Questions on a Nanobody Against Ribonuclease VapC

Target, ribonuclease VapC from Treponema (the sequence may be one domain of it): MKAIYLLDTNVISEFAKKIPNEHVLERYYANETRCAIPAVVWQELIYGLEKMPEGKGRCIVADAIENLRSNMDIIPYDAFAAGICGELLARCDAAGTPSSYADTQIAAIAVANNMILVTHNERDFAALCKISMLKIEDWAR
Starting binder, a nanobody: EVQLVESGGGVVQPGGSLRLSCVASRISDSLANMAWYRQTPGNQRDWLATIIIDGSTFYADSVKGRFTVSRDNAKNTVYLQMNSLRPEDTALYYCRDFLFGYWGQGTLVTVSS

Predicted complex (target, then binder):
Amino acid sequence: MKAIYLLDTNVISEFAKKIPNEHVLERYYANETRCAIPAVVWQELIYGLEKMPEGKGRCIVADAIENLRSNMDIIPYDAFAAGICGELLARCDAAGTPSSYADTQIAAIAVANNMILVTHNERDFAALCKISMLKIEDWAR
Amino acid sequence: EVQLVESGGGVVQPGGSLRLSCVASRISDSLANMAWYRQTPGNQRDWLATIIIDGSTFYADSVKGRFTVSRDNAKNTVYLQMNSLRPEDTALYYCRDFLFGYWGQGTLVTVSS
């Protein structure tokens, strides 16, 4: 089945909480086979892991990350997405609302693959939504 | 590493009931957030139900009202009570660690006359 939802880091982090947001869980389970993560989010997860000191905590996070990789597609940041990202960065600059490289790369992957970005941080992507075809949803509501 | 063991499967007539169990072995006395899935040959595993550590439960539409997930923390066990069973419920049933995690071995449920 083709993925239609692209999950931001803050959505992935919800699953690590002791008591996750029930709306996020309900939406995830209803759409489990249609979710993917962008390579940029994967990068953020690996970076976070590599910063952790050796110990039991690091091992738990490493296991969670490996299990995530086994259960979800990782959508690449390829040349097509990079082209879109360059355009989006320029459009945001021209509008006087610059966007971070990481957020714009995530948005570009979503646009390039005609996916809906799922995030708790709608504010971080508001500028990008105004100047692009980016669609977002907040599953915590 | 948590190992999960499902049990309670068997053969039952349409309209019957079964209770499946999922026990964590070897590593922890407590189960956190757990989910039940089922799989028929040639198909993806279908999510059925989830129970959160606080006791909250969530169900797929296909099983709402017929299946109930519960937990017994003293026994480190999660249950799936299946009522009003139908032939289409015939499948291999799995429990899974919620955190993107480990699958159990599965327990077979066959619903036939």

The site on the target combines helices and loops. Phe15, Ala16, Leu25, Tyr28 and Tyr29 offer a greasy, partly aromatic surface; Glu22, Glu26, Glu32 and Asp63 supply negative charge; Lys17, Lys18 and Ile19 lie in a loop, and Asn67 and Asn71 on a helix. The starting nanobody meets this site with all three CDRs and two framework residues, Tyr37 and Trp47. Its residues are numbered sequentially along the chain. The structures are computed, and so are the effects on binding: treat them as a prediction model's reasonable guesses, not as measurements.

Each step alters the reference, meaning the best design so far. A mutation is carried forward only if the prediction improves.

1. Two CDR3 phenylalanines change together. In the reference, Phe98 packs against the target's Phe15, Leu25 and Tyr29, and Phe100 against its Phe15, Asn67 and Leu68. Does F98M/F100H leave binding intact? No, it is predicted to impair binding, and the reference stays. The model does not place the new side chains reliably, so their contacts cannot be read. Both mutations give up a phenylalanine ring at a greasy surface, which may be the cost, but the pair cannot be split.

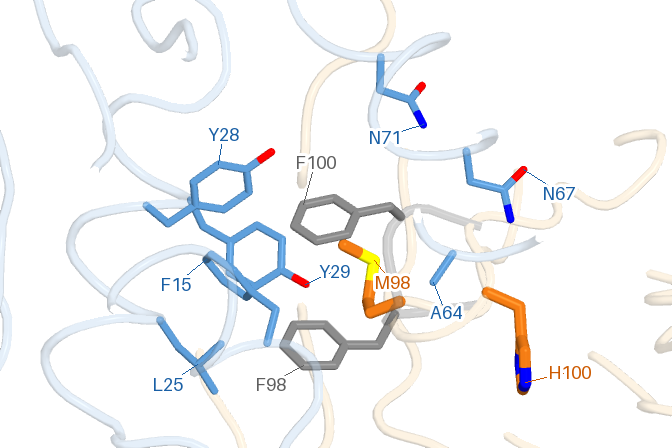
F98M/F100H laid onto the earlier design's pose, with the old side chains gray, the new ones orange and target residues including Phe15, Leu25, Tyr29 and Asn67 blue. The close-ups each come from a single predicted structure, whose polar contacts are dashed; the discussion ignores those that don't recur across predictions.

2. Phe100 still packs on the target's Phe15, Asn67 and Leu68, while nearby Tyr102 hydrogen-bonds to its Asp63. Does F100D/Y102I confer improved recognition of the target? No, recognition is expected to worsen, and the reference is kept. Again the new contacts are uncertain. One plausible reason is that Asp100 brings negative charge towards the target's acidic Asp63, while Ile102 cannot make a side-chain hydrogen bond; the two effects are not separated.

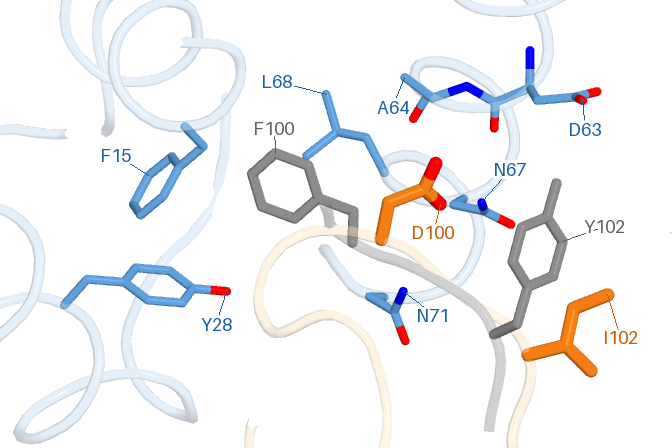
F100D/Y102I laid onto the earlier design's pose, near target residues Phe15, Asp63, Asn67 and Leu68.

3. Now Phe98 changes alone, from its place against the target's Phe15, Leu25 and Tyr29. Does the F98L variant bind the target more tightly than the reference does? No, less tightly, according to the model, so Phe98 remains. Leu98 has no dependable modelled position. Leucine is greasy but not aromatic, so the loss of the ring is a likely reason.

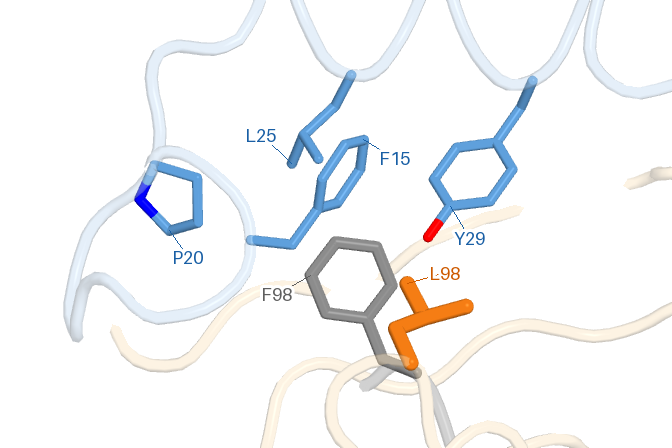
Close-up of F98L with target residues Phe15, Pro20, Leu25 and Tyr29.

4. Asp54, in CDR2, makes only slight contact with the target's Ile19; Phe98 sits in its usual greasy surroundings. True or false: D54K/F98V strengthens binding to the target. False; binding is predicted to get weaker, and neither mutation is kept. The new contacts are not resolved with confidence. Valine is smaller than phenylalanine and lacks its ring, which may explain the loss, though Lys54 could contribute too.

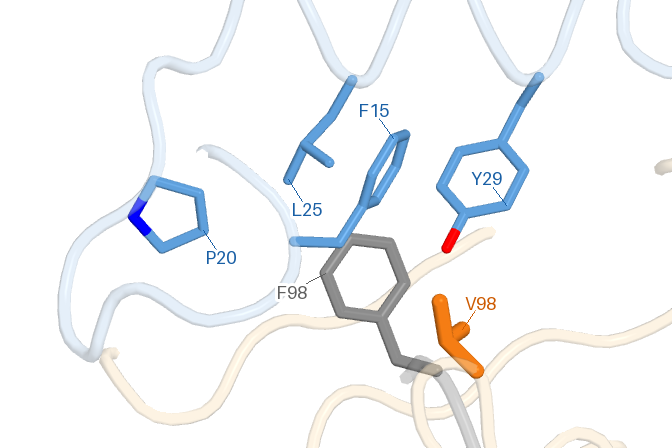
Close-up of F98V with target residues Phe15, Pro20, Leu25 and Tyr29.

5. Phe100 changes alone, leaving its packing on the target's Phe15, Asn67 and Leu68. True or false: F100R would boost the binder's affinity for the target. True, affinity is predicted to go up, and Arg100 joins the reference. It now packs against the target's Ile60 and Asp63. Next door, Leu99 gives up its packing on Phe15 and gains a hydrogen bond from its backbone to Asn67. Arginine's positive charge probably suits the acidic Asp63.

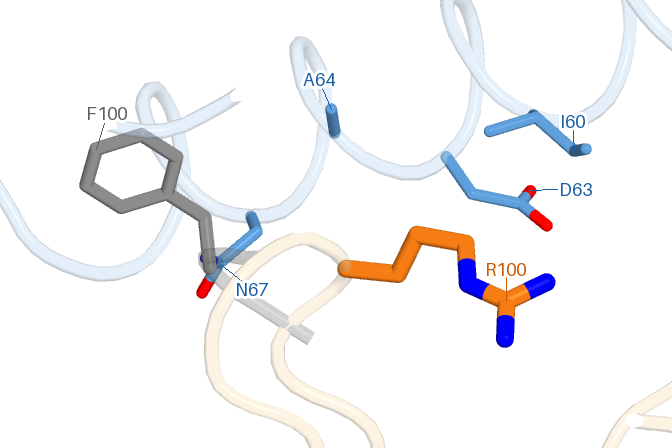
F100R in its new pose, with the old binder laid onto it, near target residues Ile60, Asp63, Ala64 and Asn67.

6. Asp54 grazes the target's Ile19, while Arg96, in CDR3, forms a salt bridge with its Glu32 and a hydrogen bond to its Asn67. Please excuse the basic question, but what does D54N/R96K do to affinity for the target? Raises it, by the model's estimate, and both mutations are carried forward. Asn54 packs on Ile19, whereas Lys96 keeps only faint contact with Asn67 and Asn71. The lost salt bridge does not explain a gain; removing the charge at 54 may help, but the pair hides each share.

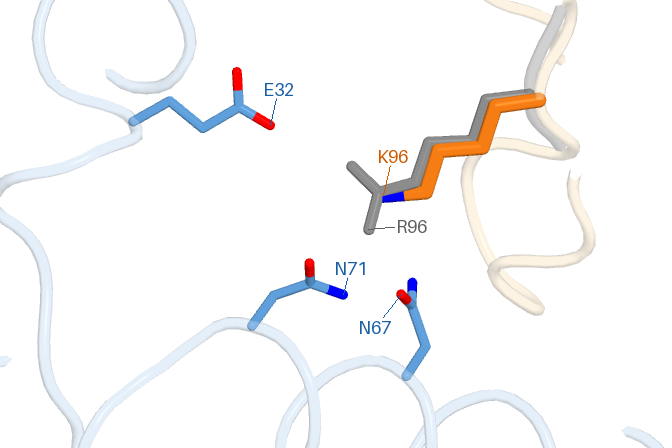
Close-up of R96K with target residues Glu32, Asn67 and Asn71.

7. In CDR2, Ile53 packs on the target's Lys18, and Phe58 on its Glu22 and Leu25. Does I53N/F58K leave binding intact? No, it is predicted to impair binding severely, and the reference stands. No trustworthy contacts emerge for either new residue. Both replacements trade a greasy side chain for a polar or charged one, a likely problem beside Leu25, though the blame cannot be divided.

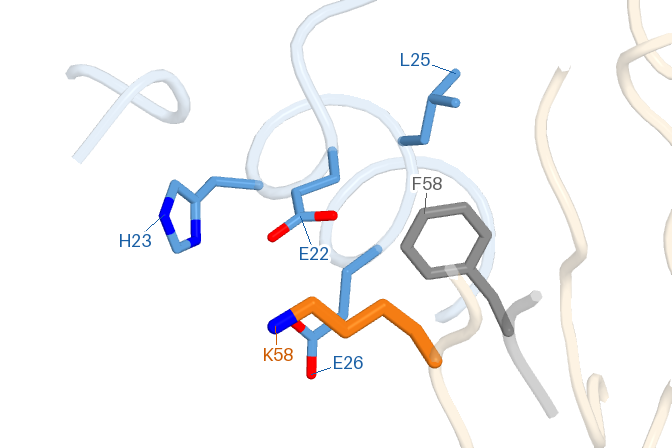
Close-up of F58K with target residues Glu22, His23, Leu25 and Glu26.

8. Ile53 rests on the target's Lys18 and its neighbor Asn54 on Ile19. Does I53V/N54Y confer improved recognition of the target? No, recognition is predicted to worsen greatly, so both residues stay as they were. The modelled contacts are too uncertain to interpret. Valine closely resembles isoleucine, so the much bulkier Tyr54 is the likelier culprit, but this step alone does not prove it.

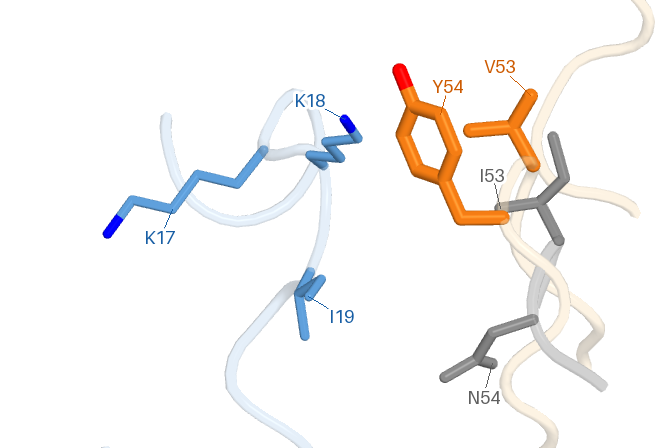
Close-up of I53V/N54Y with target residues Lys17, Lys18 and Ile19.

9. Asn54 packs on the target's Ile19; Tyr102 both hydrogen-bonds to and packs on its Asp63. Does the N54K/Y102T variant bind the target more tightly than the reference does? No, far less tightly in the model, and it is set aside. The new side chains are not placed convincingly. Threonine is much smaller than tyrosine and would probably cover Asp63 less well, while Lys54 puts positive charge near a lysine-bearing loop; either could matter.

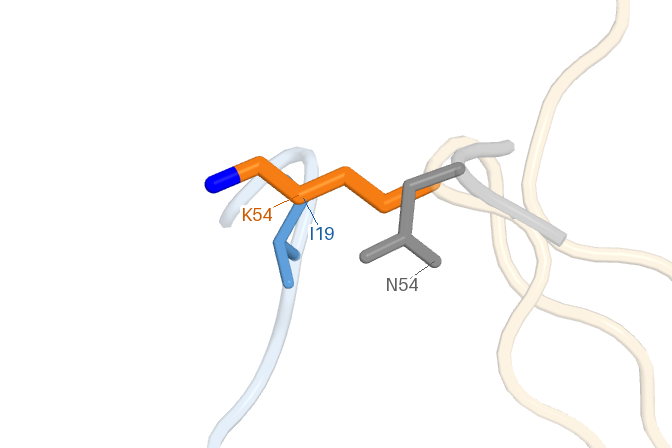
N54K laid onto the earlier design's pose, with target residue Ile19.

10. Phe98 packs on the target's Phe15, Leu25 and Tyr29, and Leu99 on its Ala16 and Ala64; both backbones hydrogen-bond to Asn67. True or false: F98L/L99V strengthens binding to the target. False; binding is predicted to get much weaker, and the reference is unchanged. Contacts in the variant remain unclear. Losing a ring at 98 and some size at 99 may both thin the greasy packing.

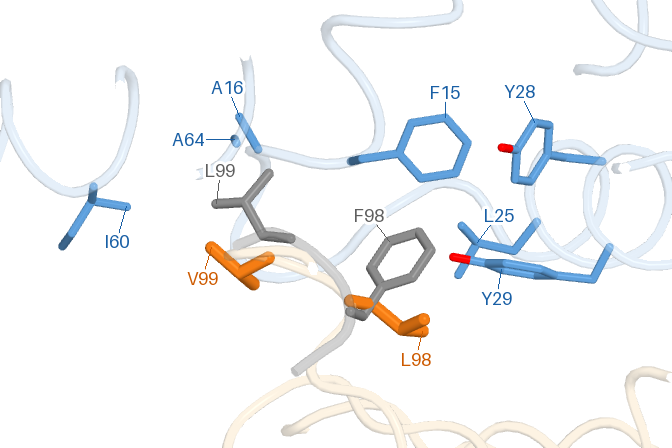
Close-up of F98L/L99V with target residues including Phe15, Ala16, Leu25, Tyr29 and Ala64.

11. Thr50, in CDR2, hydrogen-bonds to and packs on the target's Tyr29, while Phe58 packs on its Glu22 and Leu25. True or false: T50M/F58L would boost the binder's affinity for the target. True, affinity is predicted to go up by a large margin, and both mutations enter the reference. Met50 gives up the hydrogen bond but packs on both Leu25 and Tyr29; Leu58 packs on Leu25 and Glu26. Methionine's longer, greasier side chain probably suits this patch, though the two contributions are not separated.

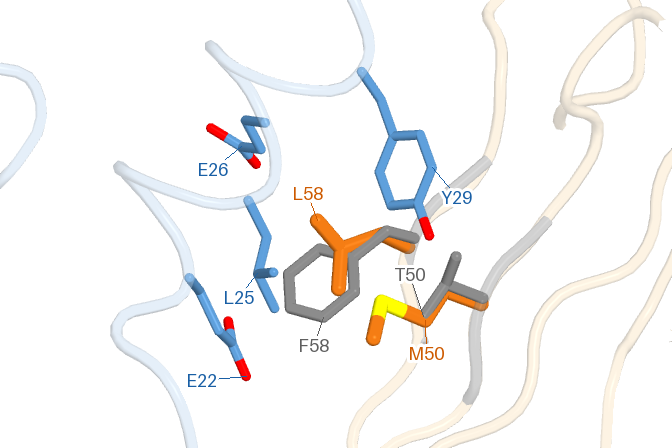
Close-up of T50M/F58L with target residues Glu22, Leu25, Glu26 and Tyr29.

12. Asn33, in CDR1, hydrogen-bonds to the backbone of the target's Lys18. Phe98 now packs on Phe15, Leu25, Tyr28 and Tyr29, with its backbone bonded to Asn67. Please excuse the basic question, but what does N33A/F98L do to affinity for the target? Reduces it sharply, the model suggests, and the reference holds. The whole pose shifts: Ala33 and Leu98 both pack on Tyr29, and Leu98 keeps the backbone bond, but the binder's Tyr37 loses its contacts with Glu32. Alanine cannot replace asparagine's side-chain hydrogen bond, and leucine lacks the ring; both may count.

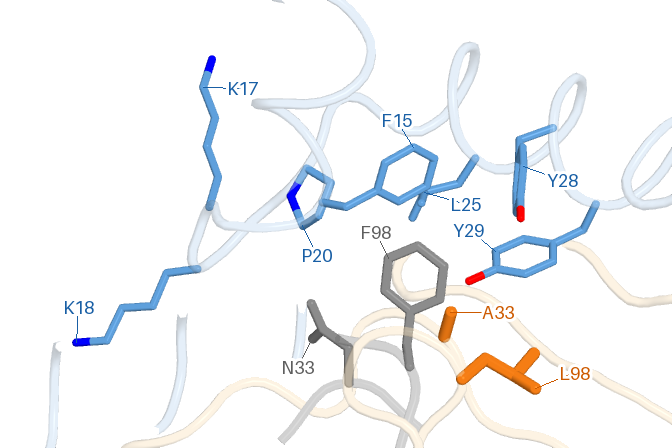
Close-up of N33A/F98L with target residues including Phe15, Lys18, Leu25, Tyr28 and Tyr29.

13. Ser56, in CDR2, hydrogen-bonds to the target's Glu22. Leu99 packs on its Ala16 and Ala64, and its backbone bonds to Asn67. Does S56P/L99D leave binding intact? No, it is predicted to impair binding badly, and neither mutation is retained. The variant's contacts cannot be read confidently. Placing a charged aspartate against two alanines is a probable fault, but Pro56 also removes a polar side chain.

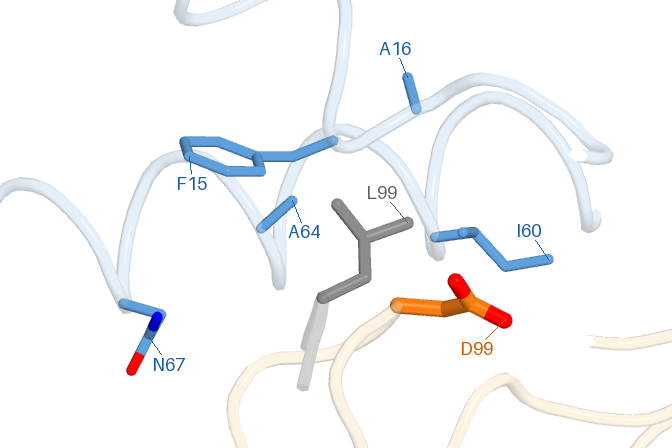
Close-up of L99D with target residues Phe15, Ala16, Ile60, Ala64 and Asn67.

14. Leu99 is now tested alone, starting from the same packing on the target's Ala16 and Ala64. Does L99A confer improved recognition of the target? No, recognition is predicted to worsen greatly, so Leu99 stays. Ala99 keeps the backbone hydrogen bond to Asn67 but loses the packing on both alanines. Its side chain is probably too small to fill the space.

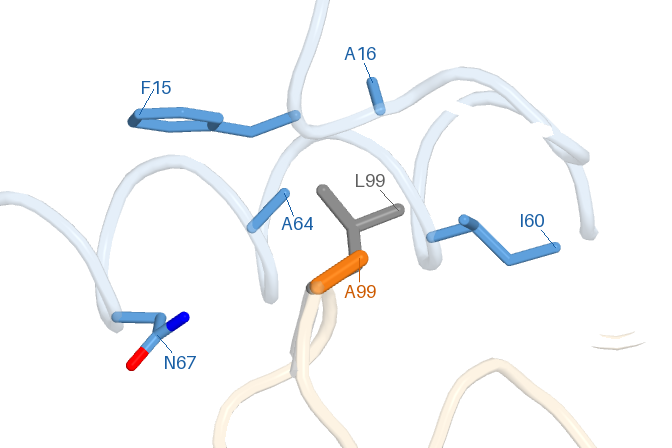
Close-up of L99A with target residues Phe15, Ala16, Ile60, Ala64 and Asn67.

15. Ile52, in CDR2, packs on the target's Ile19 and Leu25. Does the I52S variant bind the target more tightly than the reference does? No, less tightly by prediction, and Ile52 is kept. Ser52 only skims Ile19 and Pro20, and the binder's Ser56 loses its hydrogen bond to Glu22, although Leu99 gains packing on Phe15. A small, polar serine is likely a poor match for this greasy spot.

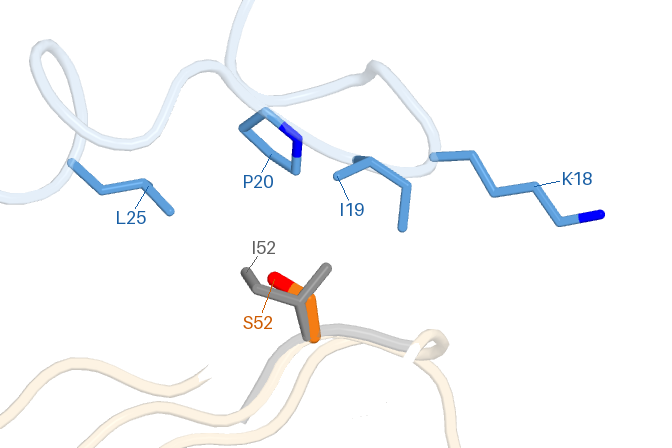
Close-up of I52S with target residues Lys18, Ile19, Pro20 and Leu25.

16. Ile53 packs on the target's Lys18, and this time it changes alone. True or false: I53V strengthens binding to the target. False; binding is predicted to be essentially unchanged, and the reference keeps Ile53. Val53 still packs on Lys18, as might be expected of two similar greasy side chains. This adds to the suspicion that Tyr54 caused most of the loss in step 8, although the reference has changed since then.

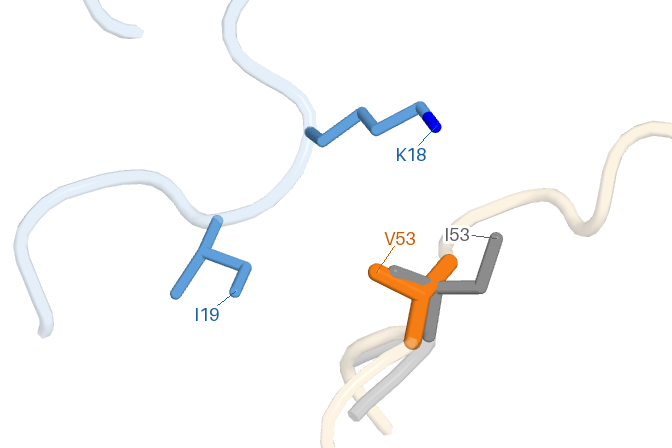
Close-up of I53V with target residues Lys18 and Ile19.

17. Phe98, packed on the target's Phe15, Leu25, Tyr28 and Tyr29, is replaced singly in the improved reference. True or false: F98L would boost the binder's affinity for the target. False; affinity is predicted to go down steeply, and Phe98 remains. Leu98 retains its backbone bond to Asn67 but packs only on Tyr29. The binder's Tyr102 also loses its packing on Asp63, while its Lys64 gains a salt bridge with Glu26. The missing aromatic ring again looks like the main cost.

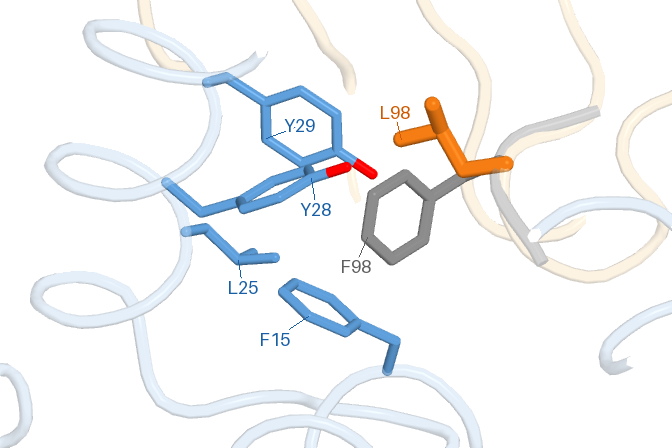
Close-up of F98L with target residues Phe15, Leu25, Tyr28 and Tyr29.

18. Asn33 hydrogen-bonds to the backbone of the target's Lys18, and Leu99 packs on its Ala16 and Ala64. Please excuse the basic question, but what does N33S/L99V do to affinity for the target? Reduces it greatly, in the model's view, and the reference stands. The new contacts are not reliably modelled. Both side chains become smaller, so each may reach its partner less well, but the step does not separate them.

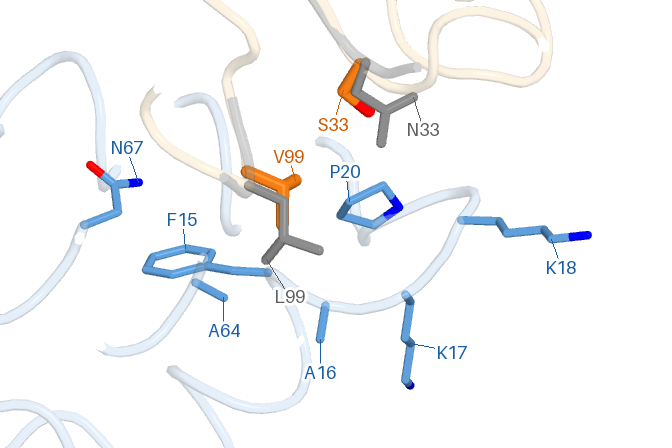
N33S/L99V laid onto the earlier design's pose, near target residues including Ala16, Lys18, Ala64 and Asn67.

The best design overall is the reference left after step 11. It carries T50M, D54N, F58L, R96K and F100R, and is predicted to bind far better than the start.

Final binder: EVQLVESGGGVVQPGGSLRLSCVASRISDSLANMAWYRQTPGNQRDWLAMIIINGSTLYADSVKGRFTVSRDNAKNTVYLQMNSLRPEDTALYYCKDFLRGYWGQGTLVTVSS

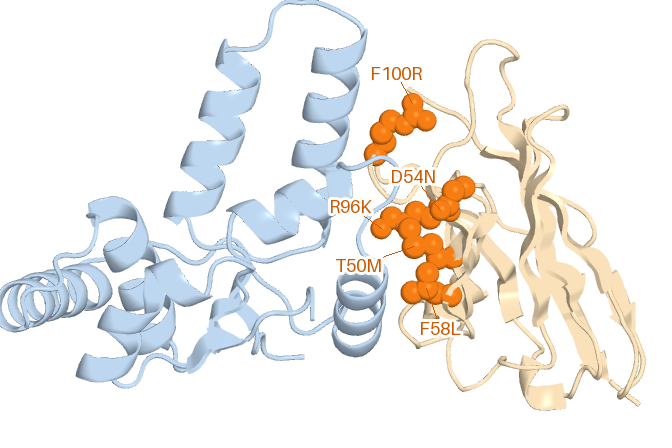
The whole final complex, with the target pale blue, the binder pale orange and the side chains that differ from the start shown as orange spheres.

What does this target want from a binder? The predictions favor a greasy core flanked by polar and charged contacts. Position 98 wants phenylalanine: leucine alone fails twice, and methionine and valine appear only in losing pairs. Position 99 wants leucine, since alanine alone costs a great deal; valine and aspartate also lose, but always in company. Position 52 favors isoleucine over serine, and 53 accepts isoleucine or valine. Methionine at 50 and leucine at 58 are favored as a pair.

Around that core, arginine at 100 helps on its own, near the target's Asp63. Tyrosine at 102 also serves Asp63, and asparagine at 33 reaches the backbone of Lys18; their replacements lose, though never tested alone. Asparagine at 54 and lysine at 96 arrive together, so their separate merits stay open.

What should be avoided? Above all, shrinking the side chains at 98 and 99. Polar or charged residues in the greasy CDR2 contacts, and lysine or tyrosine at 54, also look risky, though much of that evidence comes from paired mutations.